Designing a nanobody against a prevent-host-death protein

The site on this prevent-host-death protein from Amycolatopsis coloradensis posed a familiar chemical problem: its helices and loops mixed hydrophobic side chains with charged and polar groups. Covering such a surface strips away water, so a binder must compensate for the hydrogen bonds it displaces. The structures here were all computed, and every binding effect is a prediction from them, not a measurement.

Target sequence: MLRTTTWVRLNWGDFKELTEKQKHLVVISNRGRLVAAAMPPDQWKAMATARGIDLARLIRKGDSAVKQGLAEALRDAARGMATVSENVYGKYDTLVIAPVSILDDTVREDYARQAKRAYAEARGPAVWWSGFRRDGRPGCLSV

Starting nanobody: EVQLVESGGGVVQPGGSLRLSCVASRITSSLSYMAWYRQTPGNQRDWLATISRRGSTAYADSVKGRFTVSRDNAKNTVYLQMNSLRPEDTALYYCRDLQRDYWGQGTLVTVSS

This is the structural model for those sequences.
């Protein structure tokens, strides 16, 4: 599934439910661009092993540090570094924020198209240049 | 749109075995990372096993050594062989494409004497 960085930051509890409890792979976008893929640790391990990625080369942080430092974790993913989130007691891993290169190329490209469409729809191209809303009514330019 | 259909669920005695199948239809490309999940009433879906496109596997501790995931890419099919079944394995079982977030409808497994 696809979520924005803003949604993840504002809905951290729901994001953890999706990844930790529901075991979803969440692709994260910012301004229509893919920035990371978040998933359970076991799912990341399976995918990383298939690609020959060294599982020992991870950034480890507590859940609160990852939540408050989400921008840093996303920048690290853009540089090819995965961040593992640990529970408050450091007893087990709860989440991995990984580079989007973990995805197959065709899957990553499909998500990239979805992210571009979603960003364009949220901005309302007709509002930007015509002064009309997406529903055809006159509206304000730009937000 | 990809459609995933699970089958092979049923009623079995403790210590018994079942083989679940997950068949993909309307697929325009090969299946990617496939996973099995299960859900009990009032709980979230629990991850059980993952199989990569090339056949690499990972398992949850609760099923390791009892369950085996496999795939037949020519048939766009993933399997879950379940051995040494226990009453706590009673659940609705789902398959999923992890990268495209496709889910099946589920197949019911009941383990009771």
């Amino acid at each position: 599934m696809l979520r924005t960085t803003t949604w993840v930051r504002l809905n951290w509890g729901d994001f953890k439910e999706l990844t930790e409890k529901q075991k979803h792979l969440v692709v994260i976008s910012n301004r229509g661009r893919l920035v990371a893929a978040a998933m359970p640790p076991d799912q990341w391990k399976a995918m990383a092993t298939a690609r020959g990625i060294d599982l020992a080369r991870l950034i480890r942080k507590g859940d609160s540090a990852v939540k408050q430092g989400l921008a840093e974790a996303l920048r690290d993913a853009a540089r090819g570094m995965a961040t593992v989130s640990e529970n408050v007691y450091g007893k087990y891993d709860t989440l991995v924020i990984a580079p989007v290169s973990i995805l197959d190329d065709t899957v990553r490209e499909d998500y990239a198209r979805q992210a571009k469409r979603a960003y364009a729809e949220a901005r309302g191209p007709a509002v930007w240049w015509s002064g009309f809303r997406r529903d055809g009514r006159p509206g304000c330019l730009s937000v | 749109e990809v459609q995933l259909v699970e089958s092979g669920g049923g009623v079995v005695q403790p210590g018994g075995s079942l083989r679940l199948s997950c068949v993909a239809s309307r697929i325009t490309s090969s299946l990617s990372y496939m996973a099995w999940y299960r859900q009990t009433p009032g709980n979230q879906r629990d991850w059980l096993a993952t199989i990569s496109r090339r056949g690499s596997t990972a398992y949850a501790d609760s099923v390791k050594g009892r369950f085996t995931v496999s795939r037949d890419n020519a048939k766009n099919t993933v399997y879950l062989q379940m051995n040494s079944l226990r009453p706590e394995d009673t659940a609705l079982y789902y398959c999923r494409d992890l990268q495209r977030d496709y889910w099946g409808q589920g197949t019911l497994v009941t383990v009771s004497s």

Numbering runs sequentially along each chain, with no antibody scheme. Each variant was built on and compared with the reference, meaning the best design so far. The first reference was the starting nanobody, which could not be placed reliably on the target.

1. R100Y+D101N was predicted to improve binding and became the reference. A defined complex emerged, with CDR3 touching two patches. Binder Tyr100 lay against target Val107, Asp110 and Tyr111 and hydrogen-bonded to Asp110, while binder Asn101 met target His24 and Leu25 and bonded to the Leu25 backbone. Neither substitution could take the credit alone.

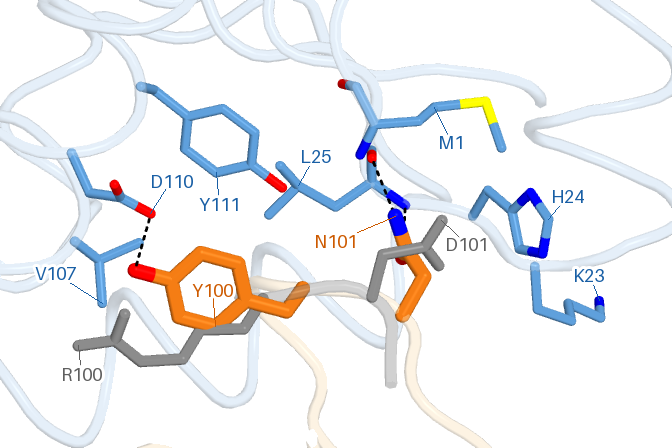
R100Y+D101N near target His24, Leu25, Val107, Asp110 and Tyr111, with old side chains gray, new ones orange and target residues blue. Throughout, dashed lines are the polar contacts of just the one model drawn; a bond that most other predictions lack is treated as absent in the text.

2. R53T+N101K was expected to be a far weaker binder. It removed the CDR2 arginine that formed a salt bridge with target Asp104 and replaced the amide beside target Leu25 with a long cation. No reliable complex remained, and either change could have been responsible.

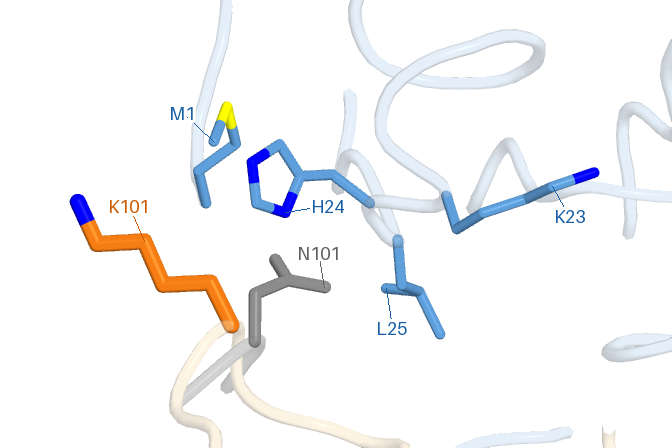
N101K beside target Lys23, His24 and Leu25.

3. Y100L made the nanobody less likely to bind, by the model, and left its placement uncertain. Leucine is hydrophobic but has neither a ring to lay against target Val107 and Tyr111 nor a hydroxyl for Asp110, suggesting that hydrophobicity alone was insufficient.

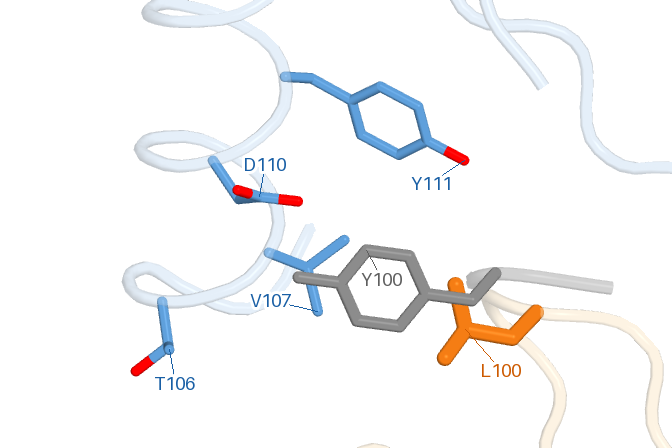
Y100L with target Val107, Asp110 and Tyr111.

4. S32N+Y100R was predicted to impair binding. In CDR1, Asn32 made fuller contact with target Asp104 than serine had, but binder Gln99 lost a hydrogen bond to that residue. Of tyrosine's three target partners, Arg100 kept only Val107, forming no salt bridge with Asp110 despite its opposite charge.

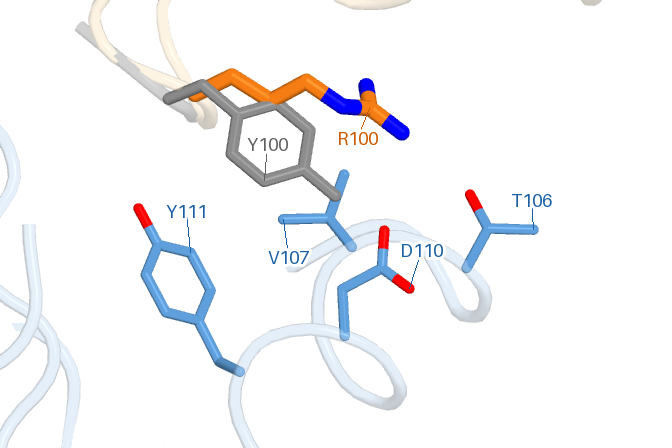
Y100R near target Val107, Asp110 and Tyr111.

5. With N101G, the nanobody was much less likely to bind, by the model, and had no dependable placement. Glycine removed the side chain that had rested on target His24 and Leu25, probably sacrificing the bond to the target backbone and perhaps loosening CDR3.

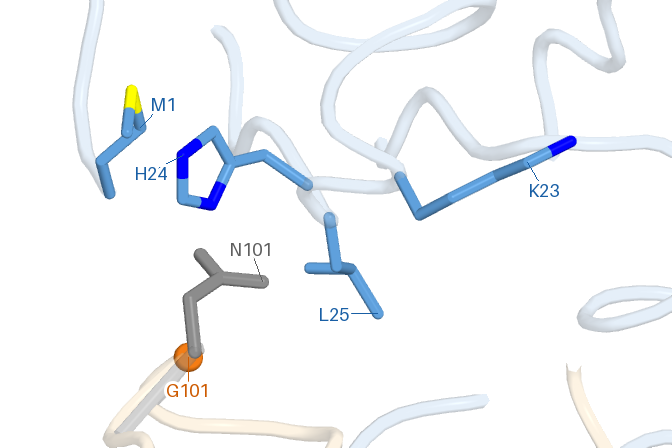
N101G next to target His24 and Leu25.

6. R53F+Y100V was expected to give a weaker binder. The two nonpolar replacements could supply neither the salt bridge to target Asp104 nor the hydrogen bond to target Asp110. Those losses were a plausible cause, though there was no trustworthy complex to inspect.

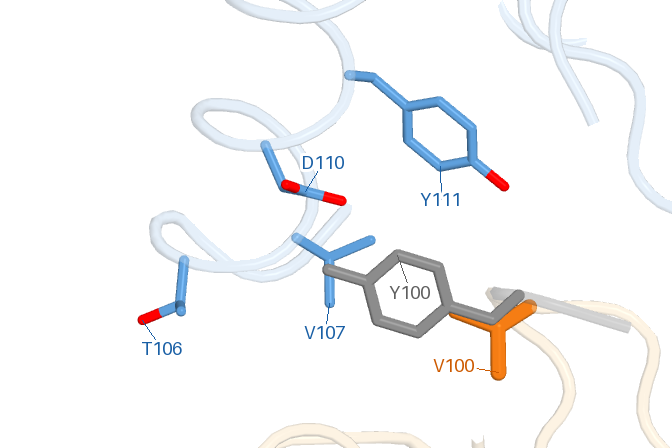
Y100V with target Thr106, Val107, Asp110 and Tyr111.

7. L98I+N101Y was predicted to impair binding severely, leaving no clear binding mode. Binder Leu98 had rested on target Gln43, and isoleucine moved its branch closer to the backbone. Tyrosine may have been too bulky for asparagine's place beside target His24 and Leu25, but the two effects could not be separated.

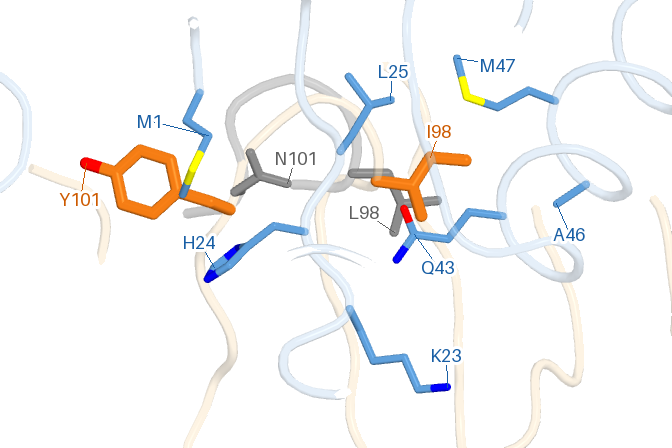
L98I+N101Y near target His24, Leu25, Gln43 and Met47.

8. Y33E left predicted binding about the same and was not kept. In CDR1, Tyr33 had touched target Met47 and Ala50 and bonded to the Met47 backbone. Glutamate still touched Met47 and gained a salt bridge to target Arg51, but sat near the negative charge of target Asp104. Attraction and repulsion may have cancelled, although contacts also shifted elsewhere.

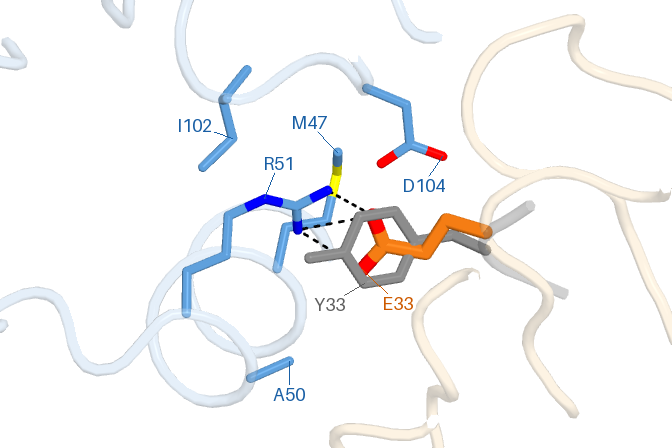
Y33E among target Met47, Ala50, Arg51 and Asp104.

9. R96K made binding more likely, by the model, and was carried forward. Both residues at this CDR3 position hydrogen-bonded to the backbone of target Lys23. Binder Tyr100 lost its packing against target Asp110 while keeping the hydrogen bond, so the contacts did not explain the gain.

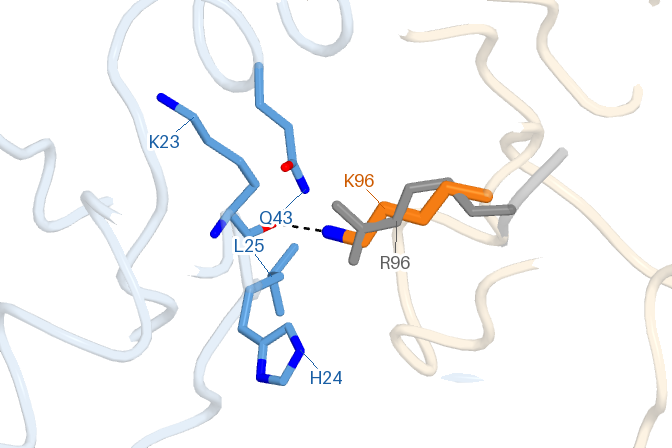
R96K beside target Lys23, His24 and Gln43.

10. Y33Q made little difference to predicted binding, and the reference stayed. Glutamine preserved the packing and backbone bond at target Met47 but gave up the contacts tyrosine now made with target Arg51 and Asp104. Binder Gln44 also lost its bond to target Lys23. New contacts may have compensated: binder Ala58 reached target Thr49 and Ala50, and binder Lys96 bonded to target Gln43.

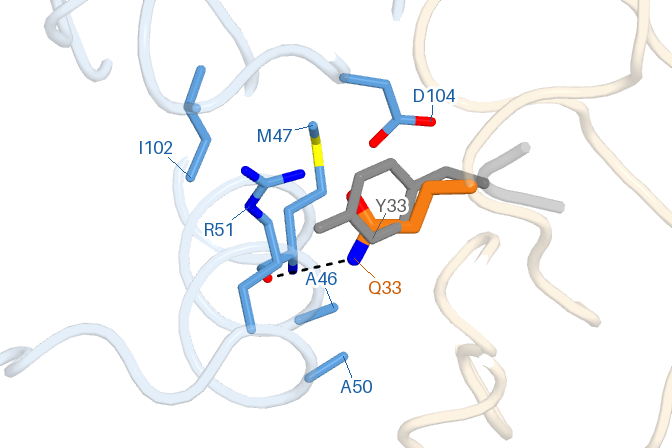
Y33Q with target Met47, Arg51 and Asp104.

11. S32A+Y100Q was expected to be a much weaker binder. Its Ala32 settled against target Asp104, but its Gln100 only grazed target Val107 and Tyr111 and made no bond to Asp110. Binder Gln99 lost a bond to target Asp104, and binder Tyr33 switched its bond from the target's Met47 backbone to Arg51. Loss of the ring was a likely contributor.

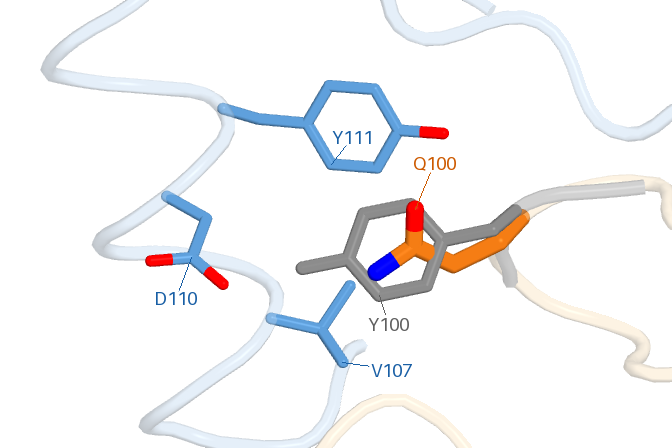
Y100Q near target Val107, Asp110 and Tyr111.

12. K96M+N101D was about as likely to bind as the reference, by the model, and was not adopted. Methionine traded the bond to the target's Lys23 backbone for contact with Gln43. Aspartate retained asparagine's contacts and added bonds to target His24 and the Met1 backbone. Amid other gains and losses, this suggested that position 101 could accept another short polar residue.

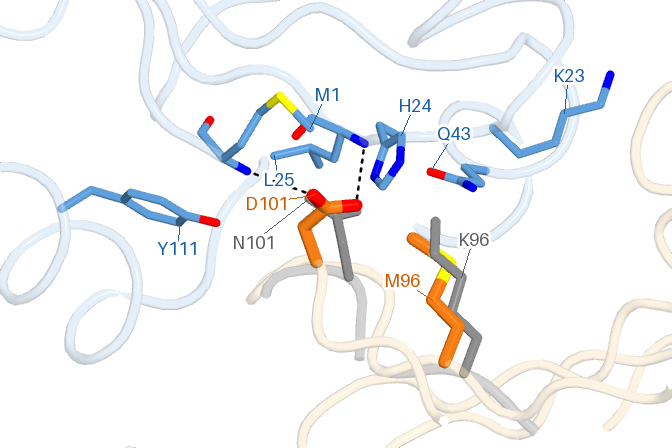
K96M+N101D with target Met1, Lys23, His24, Leu25 and Gln43.

13. Y100V, this time alone, was predicted to impair binding greatly. Valine only brushed target Tyr111, losing the Val107 contact and the Asp110 bond, while binder Tyr33 lost its bond to the target's Met47 backbone. The short side chain apparently could not span the patch that tyrosine covered.

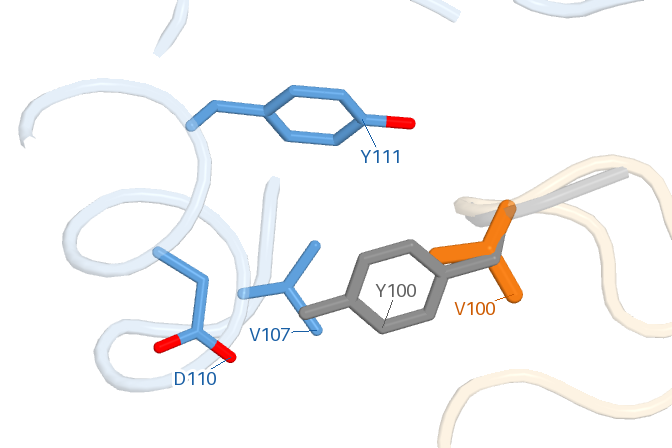
Y100V beside target Val107, Asp110 and Tyr111.

14. Y33F+S56I was expected to be a stronger binder and became the reference. Binder Phe33 lay on target Met47 and Ala50 without tyrosine's backbone bond, and Ile56 in CDR2 touched target Ala50 as serine had. A more hydrophobic cover may have suited this part of the helix, though neither substitution was tested alone.

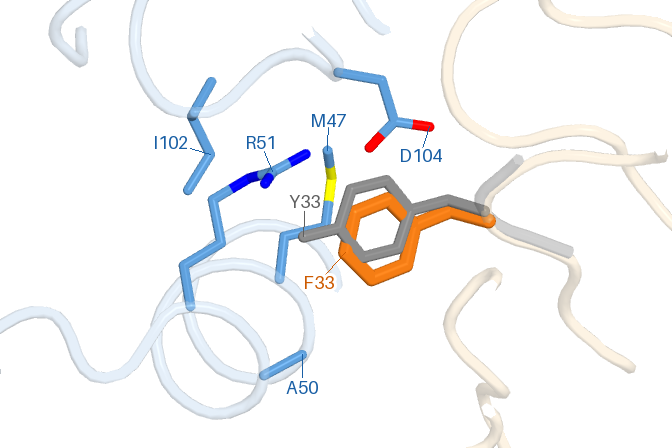
Y33F near target Met47, Ala50 and Arg51.

15. K96R+Q99L lowered the modelled likelihood of binding. Binder Gln99 had bonded to both the side chain and backbone of target Asp104, and leucine lost those bonds along with contact to target Leu103. Arginine kept its backbone bond and added packing on target Lys23 and His24, while binder Trp103 lost contact with Lys23. Since K96R reversed an earlier gain, leucine could not be assigned all the blame.

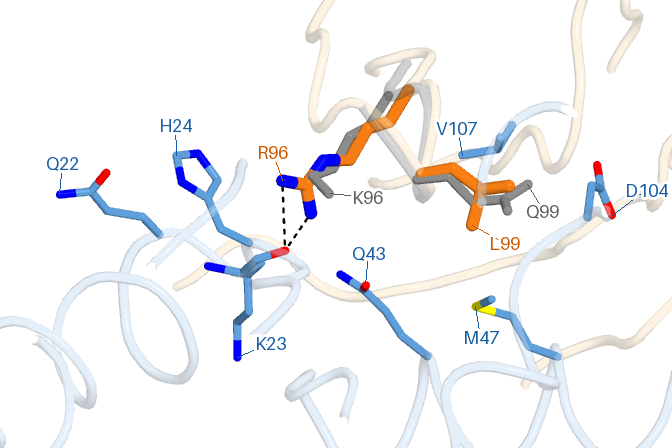
K96R+Q99L with target Lys23, His24, Met47, Asp104 and Val107.

16. F33W+N101I was predicted to impair binding sharply. Tryptophan extended the ring's contacts to target Ala46, which binder Ala58 stopped touching. Isoleucine met target Met1 and His24 but lost both the packing and the bond at Leu25, and binder Lys96 lost its bond to the target's Lys23 backbone. Crowding at the helix, lost bonds at the loop, or both could account for this.

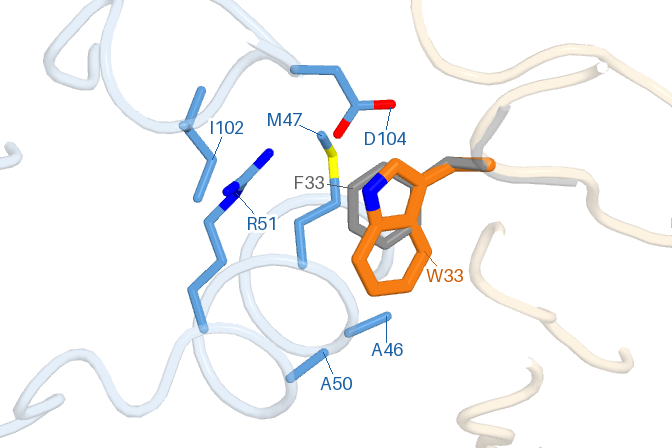
F33W among target Ala46, Met47, Ala50 and Arg51.

17. A58V was predicted to improve binding and was kept. In CDR2, alanine had touched only target Ala46, whereas valine also reached Thr49, and binder Lys96 gained a bond to target Gln43. The two extra methyl groups probably filled spare room against the helix.

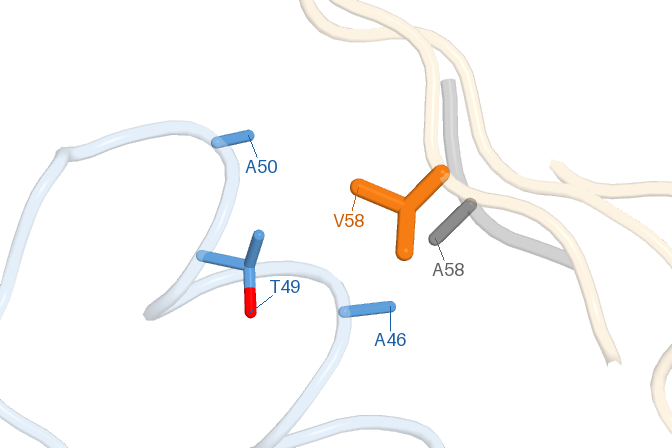
A58V beside target Ala46, Thr49 and Ala50.

18. T50A+N101L was less likely to bind, by the model. Shortening binder Thr50 in CDR2 left little contact with target Ala46. Leucine, like isoleucine before it, touched target Met1 and His24 without bonding to Leu25. Binder Lys96 exchanged its bonds to target Lys23 and Gln43 for one to His24, and binder Phe33 lost contact with target Arg51. A new bond from binder Tyr37 to target Gln43 apparently did not compensate.

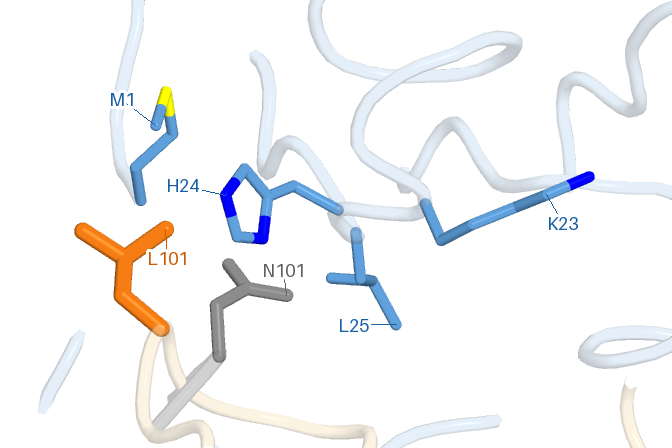
N101L near target Met1, His24 and Leu25.

The best design overall was variant 17, carrying Y33F+S56I+A58V+R96K+R100Y+D101N. It had a confidently modelled interface and was expected to be a far stronger binder than the starting nanobody.

Final sequence: EVQLVESGGGVVQPGGSLRLSCVASRITSSLSFMAWYRQTPGNQRDWLATISRRGITVYADSVKGRFTVSRDNAKNTVYLQMNSLRPEDTALYYCKDLQYNYWGQGTLVTVSS

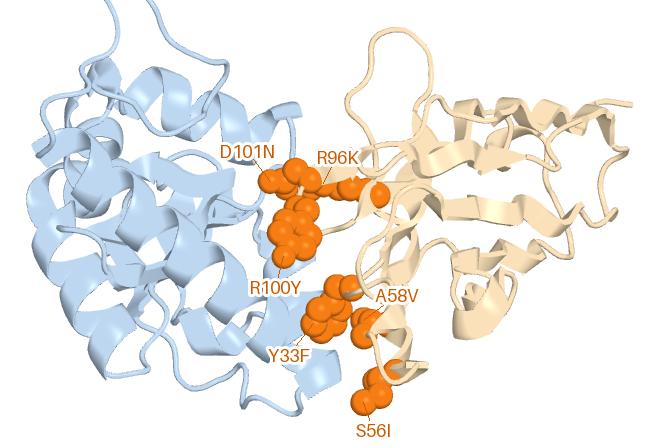
The final complex, with the target pale blue, the binder pale orange and side chains that differ from the start as orange spheres.

Against this target, the predictions favored a CDR3 that combined packing with well-placed hydrogen bonds. That meant tyrosine at binder position 100 for target Val107, Asp110 and Tyr111, and a short polar residue at 101 for the target's Leu25 backbone, either asparagine or possibly aspartate. Lysine was preferred to arginine at 96. Binder Gln99 and Arg53 supplied polar partners for target Asp104, although each was replaced only alongside another substitution.

Along the target helix from Ala46 to Arg51, the predictions favored moderate hydrophobic bulk from binder Phe33, Ile56 and Val58, with position 33 also tolerating glutamate or glutamine. They argued against replacing binder Tyr100 with aliphatic or flexible polar residues, and against glycine at 101. On the less direct evidence of paired substitutions, they also disfavored long, bulky or hydrophobic side chains at 101 and removing the polar partners of target Asp104.